Mutations in a nanobody directed at a Guillardia theta SPRY domain-containing protein

The target is a SPRY domain-containing protein from Guillardia theta, possibly a single domain of it: MGNNAGKTVKSAVGKAQTVVEGGIHGLSACMSKDTGDISDIKKETPVTIGFHGPDIHFDDLRVSGSGVALASESISQDKAYFEVKIAKAEGRWGVGVCKQSVHSSDELNVEGEGWCLSSVQLEYGEGDVIGVTYDQSIFPTALRFYHNGEVLEELTITSIRGEVFPAVHVTDGAVVDCEFDGENGFAYPPPAGFTGVVSMRSVM

The starting binder is a nanobody (VHH), numbered sequentially along its chain: QVQLVESGGGLVQAEGSLRLSCLVSGDIGSLYILGWYRQAPGKQREFVARIFSKGKTRYADSVRGRFTISKDNSKKTLYLQMGSLQPEDTAVYYCRLDTERVYWGQGTQVTVSS

Folding the sequences together gives this model.
Amino acid sequence: MGNNAGKTVKSAVGKAQTVVEGGIHGLSACMSKDTGDISDIKKETPVTIGFHGPDIHFDDLRVSGSGVALASESISQDKAYFEVKIAKAEGRWGVGVCKQSVHSSDELNVEGEGWCLSSVQLEYGEGDVIGVTYDQSIFPTALRFYHNGEVLEELTITSIRGEVFPAVHVTDGAVVDCEFDGENGFAYPPPAGFTGVVSMRSVM
Amino acid sequence: QVQLVESGGGLVQAEGSLRLSCLVSGDIGSLYILGWYRQAPGKQREFVARIFSKGKTRYADSVRGRFTISKDNSKKTLYLQMGSLQPEDTAVYYCRLDTERVYWGQGTQVTVSS
């Protein structure tokens, strides 16, 4: 197996490590049993902020500064949902998915490598929630955007290829709160069949 | 090429009013945000108000109810009507345009005397 996608994805598995610090970022308590029951432990590896530009700052899942920040996991499941809340609306922001290399760019919309809804495409205010679905169970793969739970069908993107990460960009005082795996709760129910982004380690 | 030119600043007594204008030249398309920011001496630049291309407005809490942002598409001009001015409103006021890029004007000084 190449290291491109990381570890081979398996069904959700309870005990990897007891990652209590990661659990503070939104894991529910779950218990793993050594005898193979993956039952009722906390999700052991939360999806957090991963690769990011040098001028990005973050505290837990709150992202500020200037540049691009990626989730710590690529999307490996067929139907993934995540949310981004606009915490400070003074600057520019974008929400979407991108290839790993985009973390060094100023914004997400890098042709062929990043795909997003940007702040100029939407009349928004502070506290608004951008929902994103990535559906790779269909052809063509579809990236859809939701504003406060309502789909923005006209902004659907279907030209996406390759491994992608949930991602945001911020600049000029924009601040966003990310919720990738749903451990801290989604503001809106994911569309039918969609779940939060899963960690490769969690599905092993 | 896009340019932003502010005007209408000056000296005004407390409780007075001023109207700032920002002439927007060049083709800015149909997806944009226009806004006003200000910077007092020794302070960081701060958000004042914005208007989206379709007309929705947002204000900083410190100016809500006293300032009104508007635009005139035919004149390509952004306005800030400032009422009930106080000495703490003294600042350089900047016009800003967001498209795929960010554009700033040169600024216009507003001084509110007590």

Every structure and binding effect described here is a computational prediction, not a measurement.

Introducing F52I and K56S together into the starting design gives much looser predicted binding. In the binder's CDR2, F52 lies against target E123 and Y124, while K56 rests on target E123 and hydrogen-bonds to it through the backbone. The mutant cannot be placed reliably on the target. Losing a flat ring and a positive charge near a glutamate could both matter, but their effects cannot be separated.

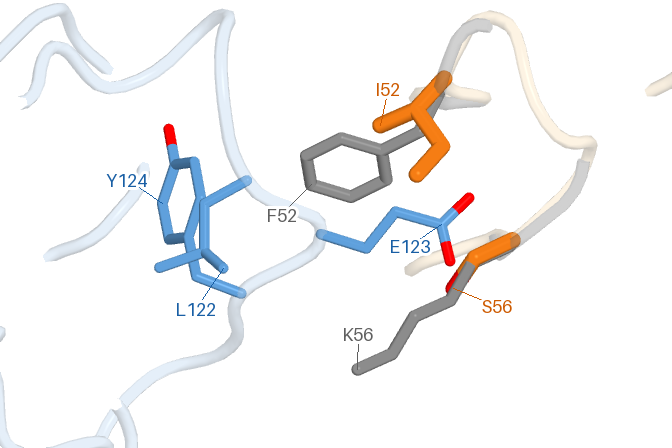
F52I and K56S laid onto the earlier design's pose near target L122, E123 and Y124, with old side chains gray, new ones orange and target residues blue. Only one of the repeated predictions is pictured each time, with dashes for its possible hydrogen bonds; the text counts only contacts that most of the models share.

Following G55L, predicted affinity falls sharply relative to the current lead, still the starting design. G55 in CDR2 only grazes target E123, and with leucine there no dependable binding mode emerges. So slight a contact does not explain the loss. The loop may need a backbone conformation that glycine adopts easily, or may lack room for a side chain.

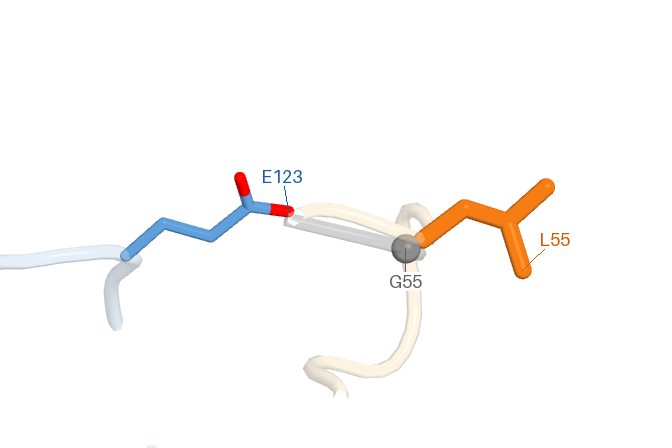
G55L beside target E123.

The prediction for D98L is a large loss in affinity. D98 in CDR3 sits against target R92, and the leucine mutant has no well-defined position on the target. Leucine is branched like aspartate but uncharged, which suggests that the negative charge beside the arginine is what counts.

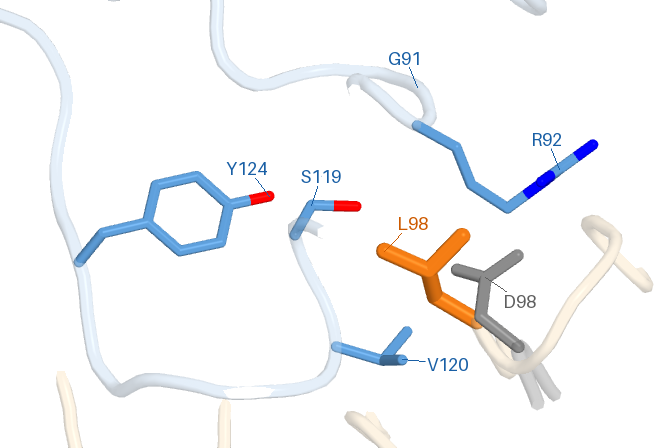
D98L with target G91, R92, S119, V120 and Y124.

With L31V and T99S, the binder is predicted to hold the target more tightly. In CDR1, L31 makes only glancing contact with target V120 and Q121, whereas V31 settles against both. In CDR3, S99 retains the backbone hydrogen bond that T99 makes to target R92, and binder F52 adds a contact with target L122. The shorter residues may allow a closer fit, although neither can be credited alone. This mutant becomes the current lead.

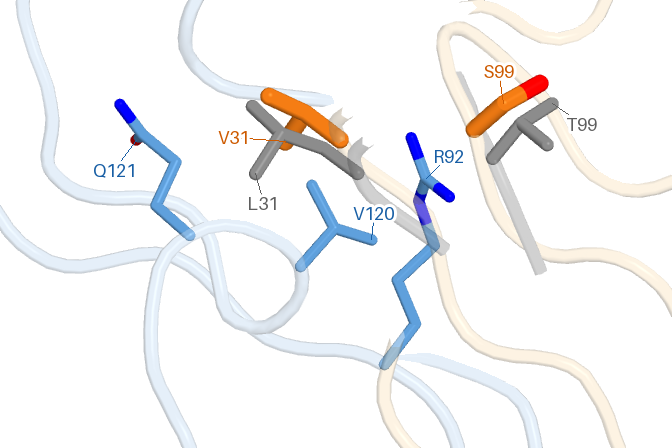
L31V and T99S with target R92, V120 and Q121.

When R58Y is included, the binder is expected to outbind the current lead. R58 in CDR2 hydrogen-bonds to the backbone of target Y124 and lies against target G125. Y58 instead rests on target A89 and hydrogen-bonds to target E126. The binder also gains hydrogen bonds from R50 to the target G91 backbone and from the K54 backbone to target E123. Tyrosine plausibly suits this spot because its ring covers a small nonpolar residue while its hydroxyl reaches a carboxylate. R58Y is carried forward.

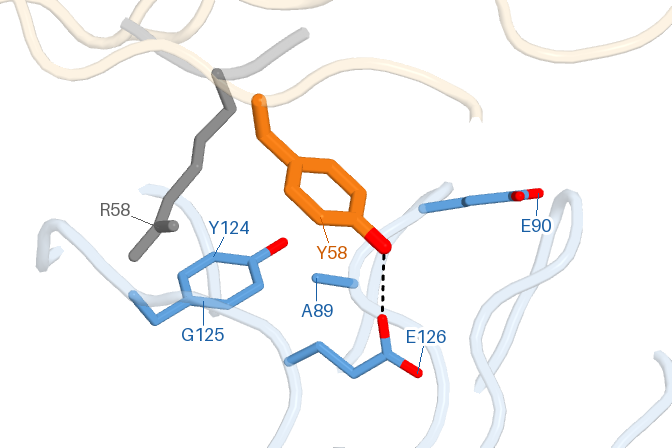
R58Y with target A89, E90, Y124, G125 and E126.

Carrying S99R, the binder engages the target less readily in the prediction. The backbone hydrogen bond from this CDR3 position to target R92 survives, but binder R50 and framework residue Y37 both lose hydrogen bonds to the target G91 backbone. A long, positive side chain so near the target's arginine may shift the fit unfavorably.

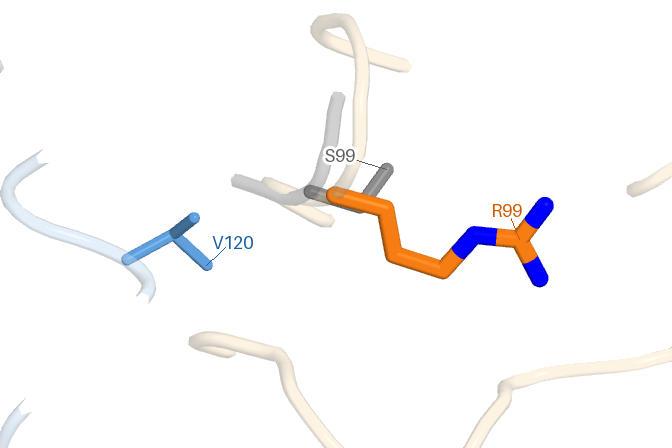
S99R near target V120.

Introducing R96K produces much looser modelled binding. R96 in CDR3 both lies against target D172 and forms a salt bridge with it. Lysine keeps the salt bridge but not the close packing, and the bond from binder Y37 to target G91 disappears. Positive charge alone therefore seems insufficient, perhaps because arginine's broad, planar guanidinium group offers more surface and more hydrogen-bond donors than lysine's amine.

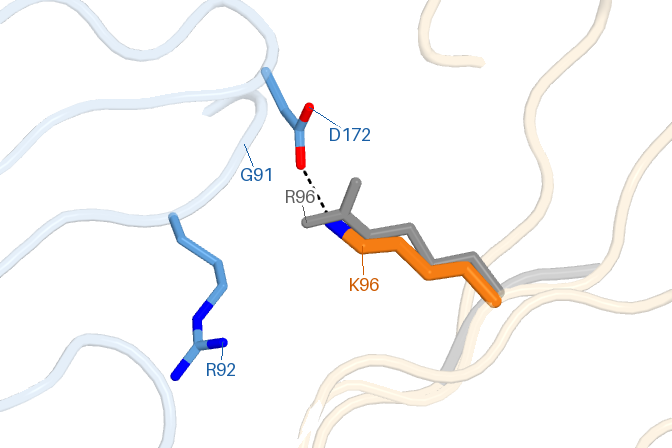
R96K with target G91, R92 and D172.

After S99V, computed affinity stays about level with that of the current lead. Valine preserves the backbone hydrogen bond to target R92, although binder V31 loses contact with target V120. A main-chain bond does not require serine's hydroxyl, so position 99 appears to accept a small side chain, polar or not, more easily than arginine. S99 is retained.

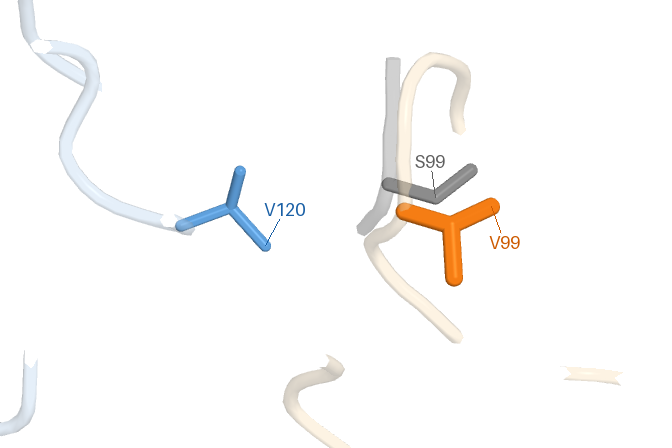
S99V near target V120.

For V31W, the prediction is no real difference in affinity. In the current lead, V31 of CDR1 touches target V120. The much larger tryptophan lies against target Q121 and L122 instead, so one contact may simply replace another. The hydrogen bond from binder Y37 to target G91 is lost here too, suggesting that its loss alone does not account for the weaker mutants. V31 stays.

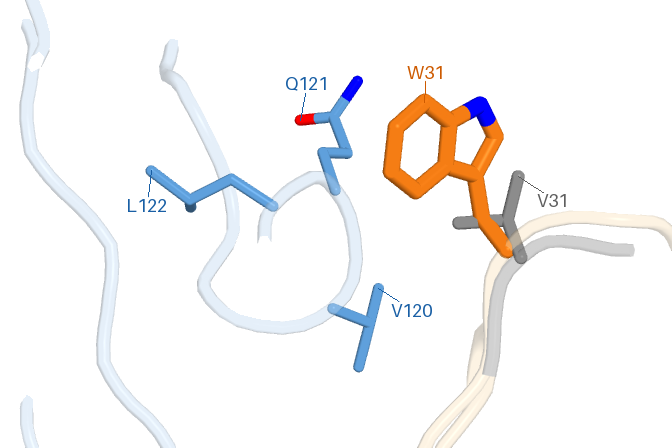
V31W with target V120, Q121 and L122.

With D98S, the binder is predicted to bind far more loosely. In the current lead, D98 forms a salt bridge with target R92, and the serine mutant yields no trustworthy model of the complex. A small polar residue thus fares no better than hydrophobic leucine, strengthening the inference that this CDR3 position needs its carboxylate.

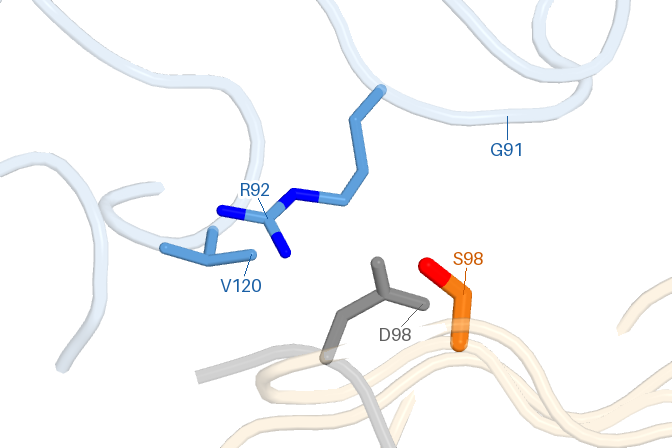
D98S with target G91, R92 and V120.

When R96I and D98S are both included, the binder is expected to fall far short of the current lead. The pair removes both CDR3 salt bridges, from R96 to target D172 and from D98 to target R92, and the mutant has no reliable placement. Because D98S does this much alone, the result says little about isoleucine at position 96.

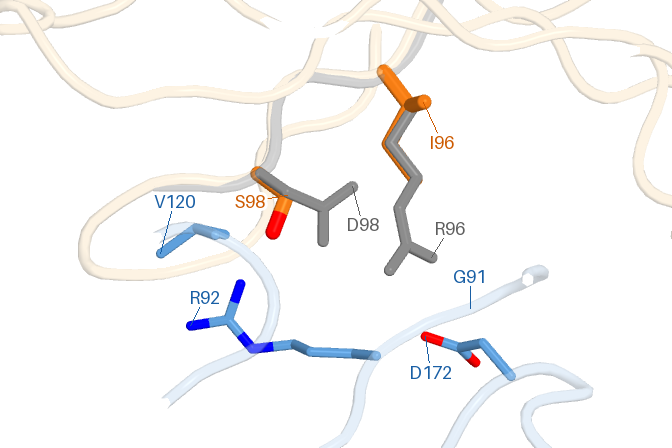
R96I and D98S laid onto the earlier design's pose, with target G91, R92, V120 and D172.

Carrying K54S and E100K, the binder is modelled as binding much less readily. K54 in CDR2 lies along target E123 and bonds to it through the backbone, while S54 makes a hydrogen bond without the packing. In CDR3, position 100 only brushes target R92 as either residue. Three hydrogen bonds are lost elsewhere: binder Y37 to target G91, binder R50 to target Y124, and binder Y58 to target E126. Removing a positive charge near the target's glutamate and adding one near its arginine could each be unfavorable, and neither is isolated.

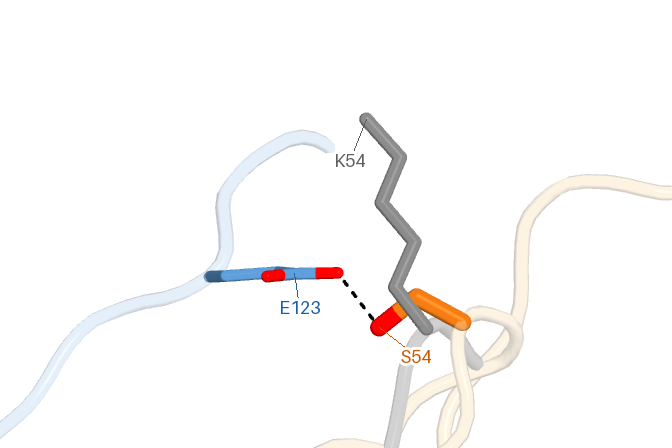
K54S beside target E123.

Introducing Y58K gives looser predicted binding. Lysine at this CDR2 position gives up the tyrosine's contact with target A89 and its hydrogen bond to target E126, and merely skims target Y124 and G125. The bonds from binder Y37 to target G91 and from the binder K54 backbone to target E123 also go. Both arginine and lysine trail tyrosine here, suggesting that a ring with a hydroxyl serves better than a flexible positive chain, despite the nearby glutamate.

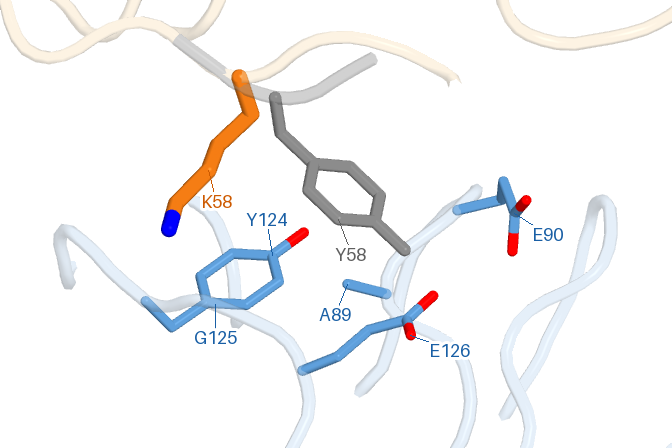
Y58K with target A89, E90, Y124, G125 and E126.

Following R96N, computed affinity drops steeply against the current lead. The short, neutral asparagine loses the hold on target D172 and only just reaches target R92. The interface rearranges: binder Y37 moves from target G91 to D172, binder D98 meets target V120 as binder V31 leaves it, and binder S99 loses its bond to target R92. Taken with R96K, this suggests that arginine's shape and charge together keep CDR3 in register.

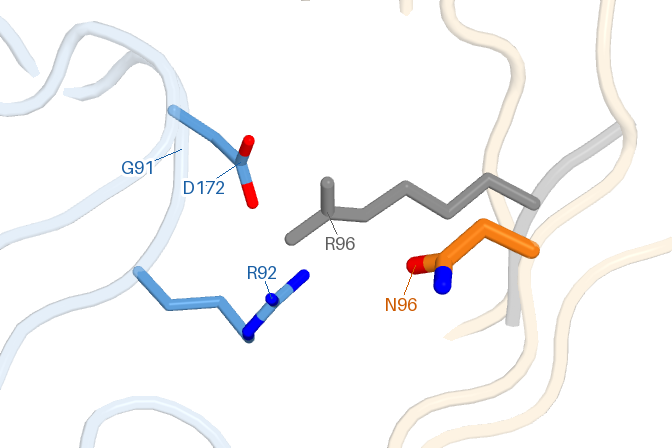
R96N with target G91, R92 and D172.

The prediction for V31I is essentially unchanged affinity. Isoleucine in CDR1 rests against target V120 just as valine does, and its extra carbon brings no new contact. With valine, isoleucine and tryptophan faring alike, position 31 appears tolerant of nonpolar side chains of quite different sizes. The current lead keeps V31.

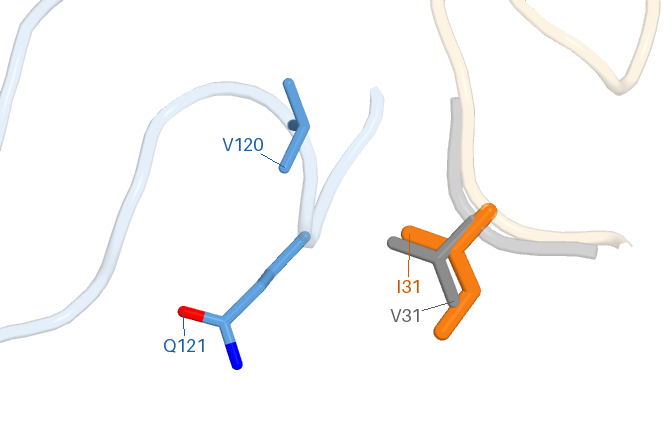
V31I with target V120 and Q121.

With K54R and D98I, the binder is predicted to hold the target far more loosely. K54R preserves the positive charge where CDR2 meets target E123, but D98I removes the salt bridge to target R92, and no credible complex results. The earlier substitutions at position 98 make D98I the likelier cause, although K54R is not tested separately.

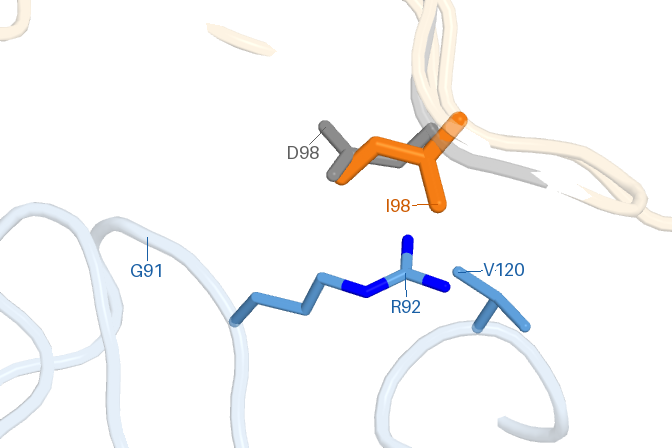
D98I laid onto the earlier design's pose, with target G91, R92 and V120.

When F52H is included, the binder is expected to bind better than the current lead. F52 in CDR2 lies against target L122, E123 and Y124. Histidine keeps the first two contacts and adds a hydrogen bond to the target V120 backbone. Binder R50 shifts as well, giving up its packing against target E90 and its bonds to the target G91 backbone and Y124 side chain. It now rests on target Y124 and bonds to that residue's backbone. The gain may arise because imidazole retains a flat ring while offering a hydrogen-bond donor that phenylalanine lacks. This mutant becomes the current lead.

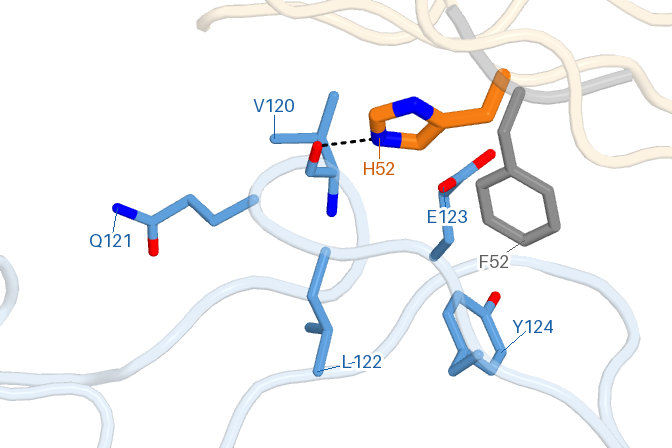
F52H with target V120, Q121, L122, E123 and Y124.

Carrying R50S, the binder engages the target much less readily in the prediction. R50 in CDR2 hydrogen-bonds to the backbones of target A89 and Y124 and lies against Y124, linking two loop segments. The serine mutant cannot be positioned with any certainty, probably because so short a side chain cannot span that gap. R50 is retained.

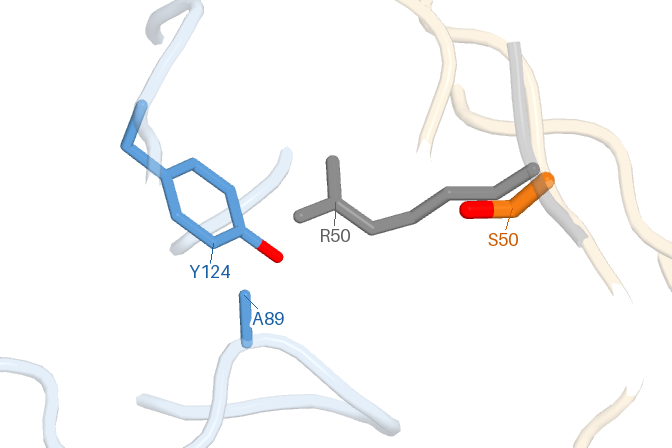
R50S with target A89 and Y124.

The best design combines L31V, F52H, R58Y and T99S. It has a confidently modelled interface and is predicted to bind far better than the starting design: QVQLVESGGGLVQAEGSLRLSCLVSGDIGSVYILGWYRQAPGKQREFVARIHSKGKTYYADSVRGRFTISKDNSKKTLYLQMGSLQPEDTAVYYCRLDSERVYWGQGTQVTVSS

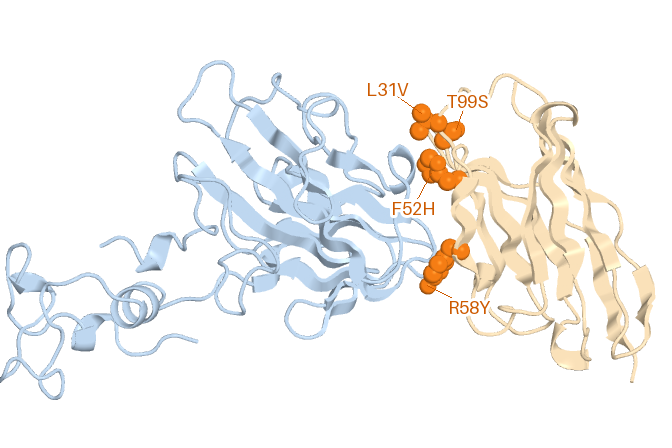
The final complex, with the target pale blue, the binder pale orange and side chains that differ from the start as orange spheres.

The predictions favor a binder whose CDR3 matches two opposite charges on the target, with D98 paired to target R92 and R96 to target D172. Binder V102 and the S99 backbone add to the hold on target R92. In CDR2, they favor the reach of R50 between the target A89 and Y124 backbones, and rings able to hydrogen-bond: H52 toward the target V120 backbone, and Y58 over target A89 and E90 with its hydroxyl toward target E126. Binder K54 and K56 lie against target E123, though neither is tested alone. Nonpolar contacts come from binder V31 and I33 at target V120 and from framework F47 at target E90.

There is latitude for nonpolar residues at binder position 31 and for small ones at position 99. The predictions disfavor uncharged residues at 98, lysine or asparagine at 96, serine at 50, leucine in place of G55, and long positive side chains at 58 or 99.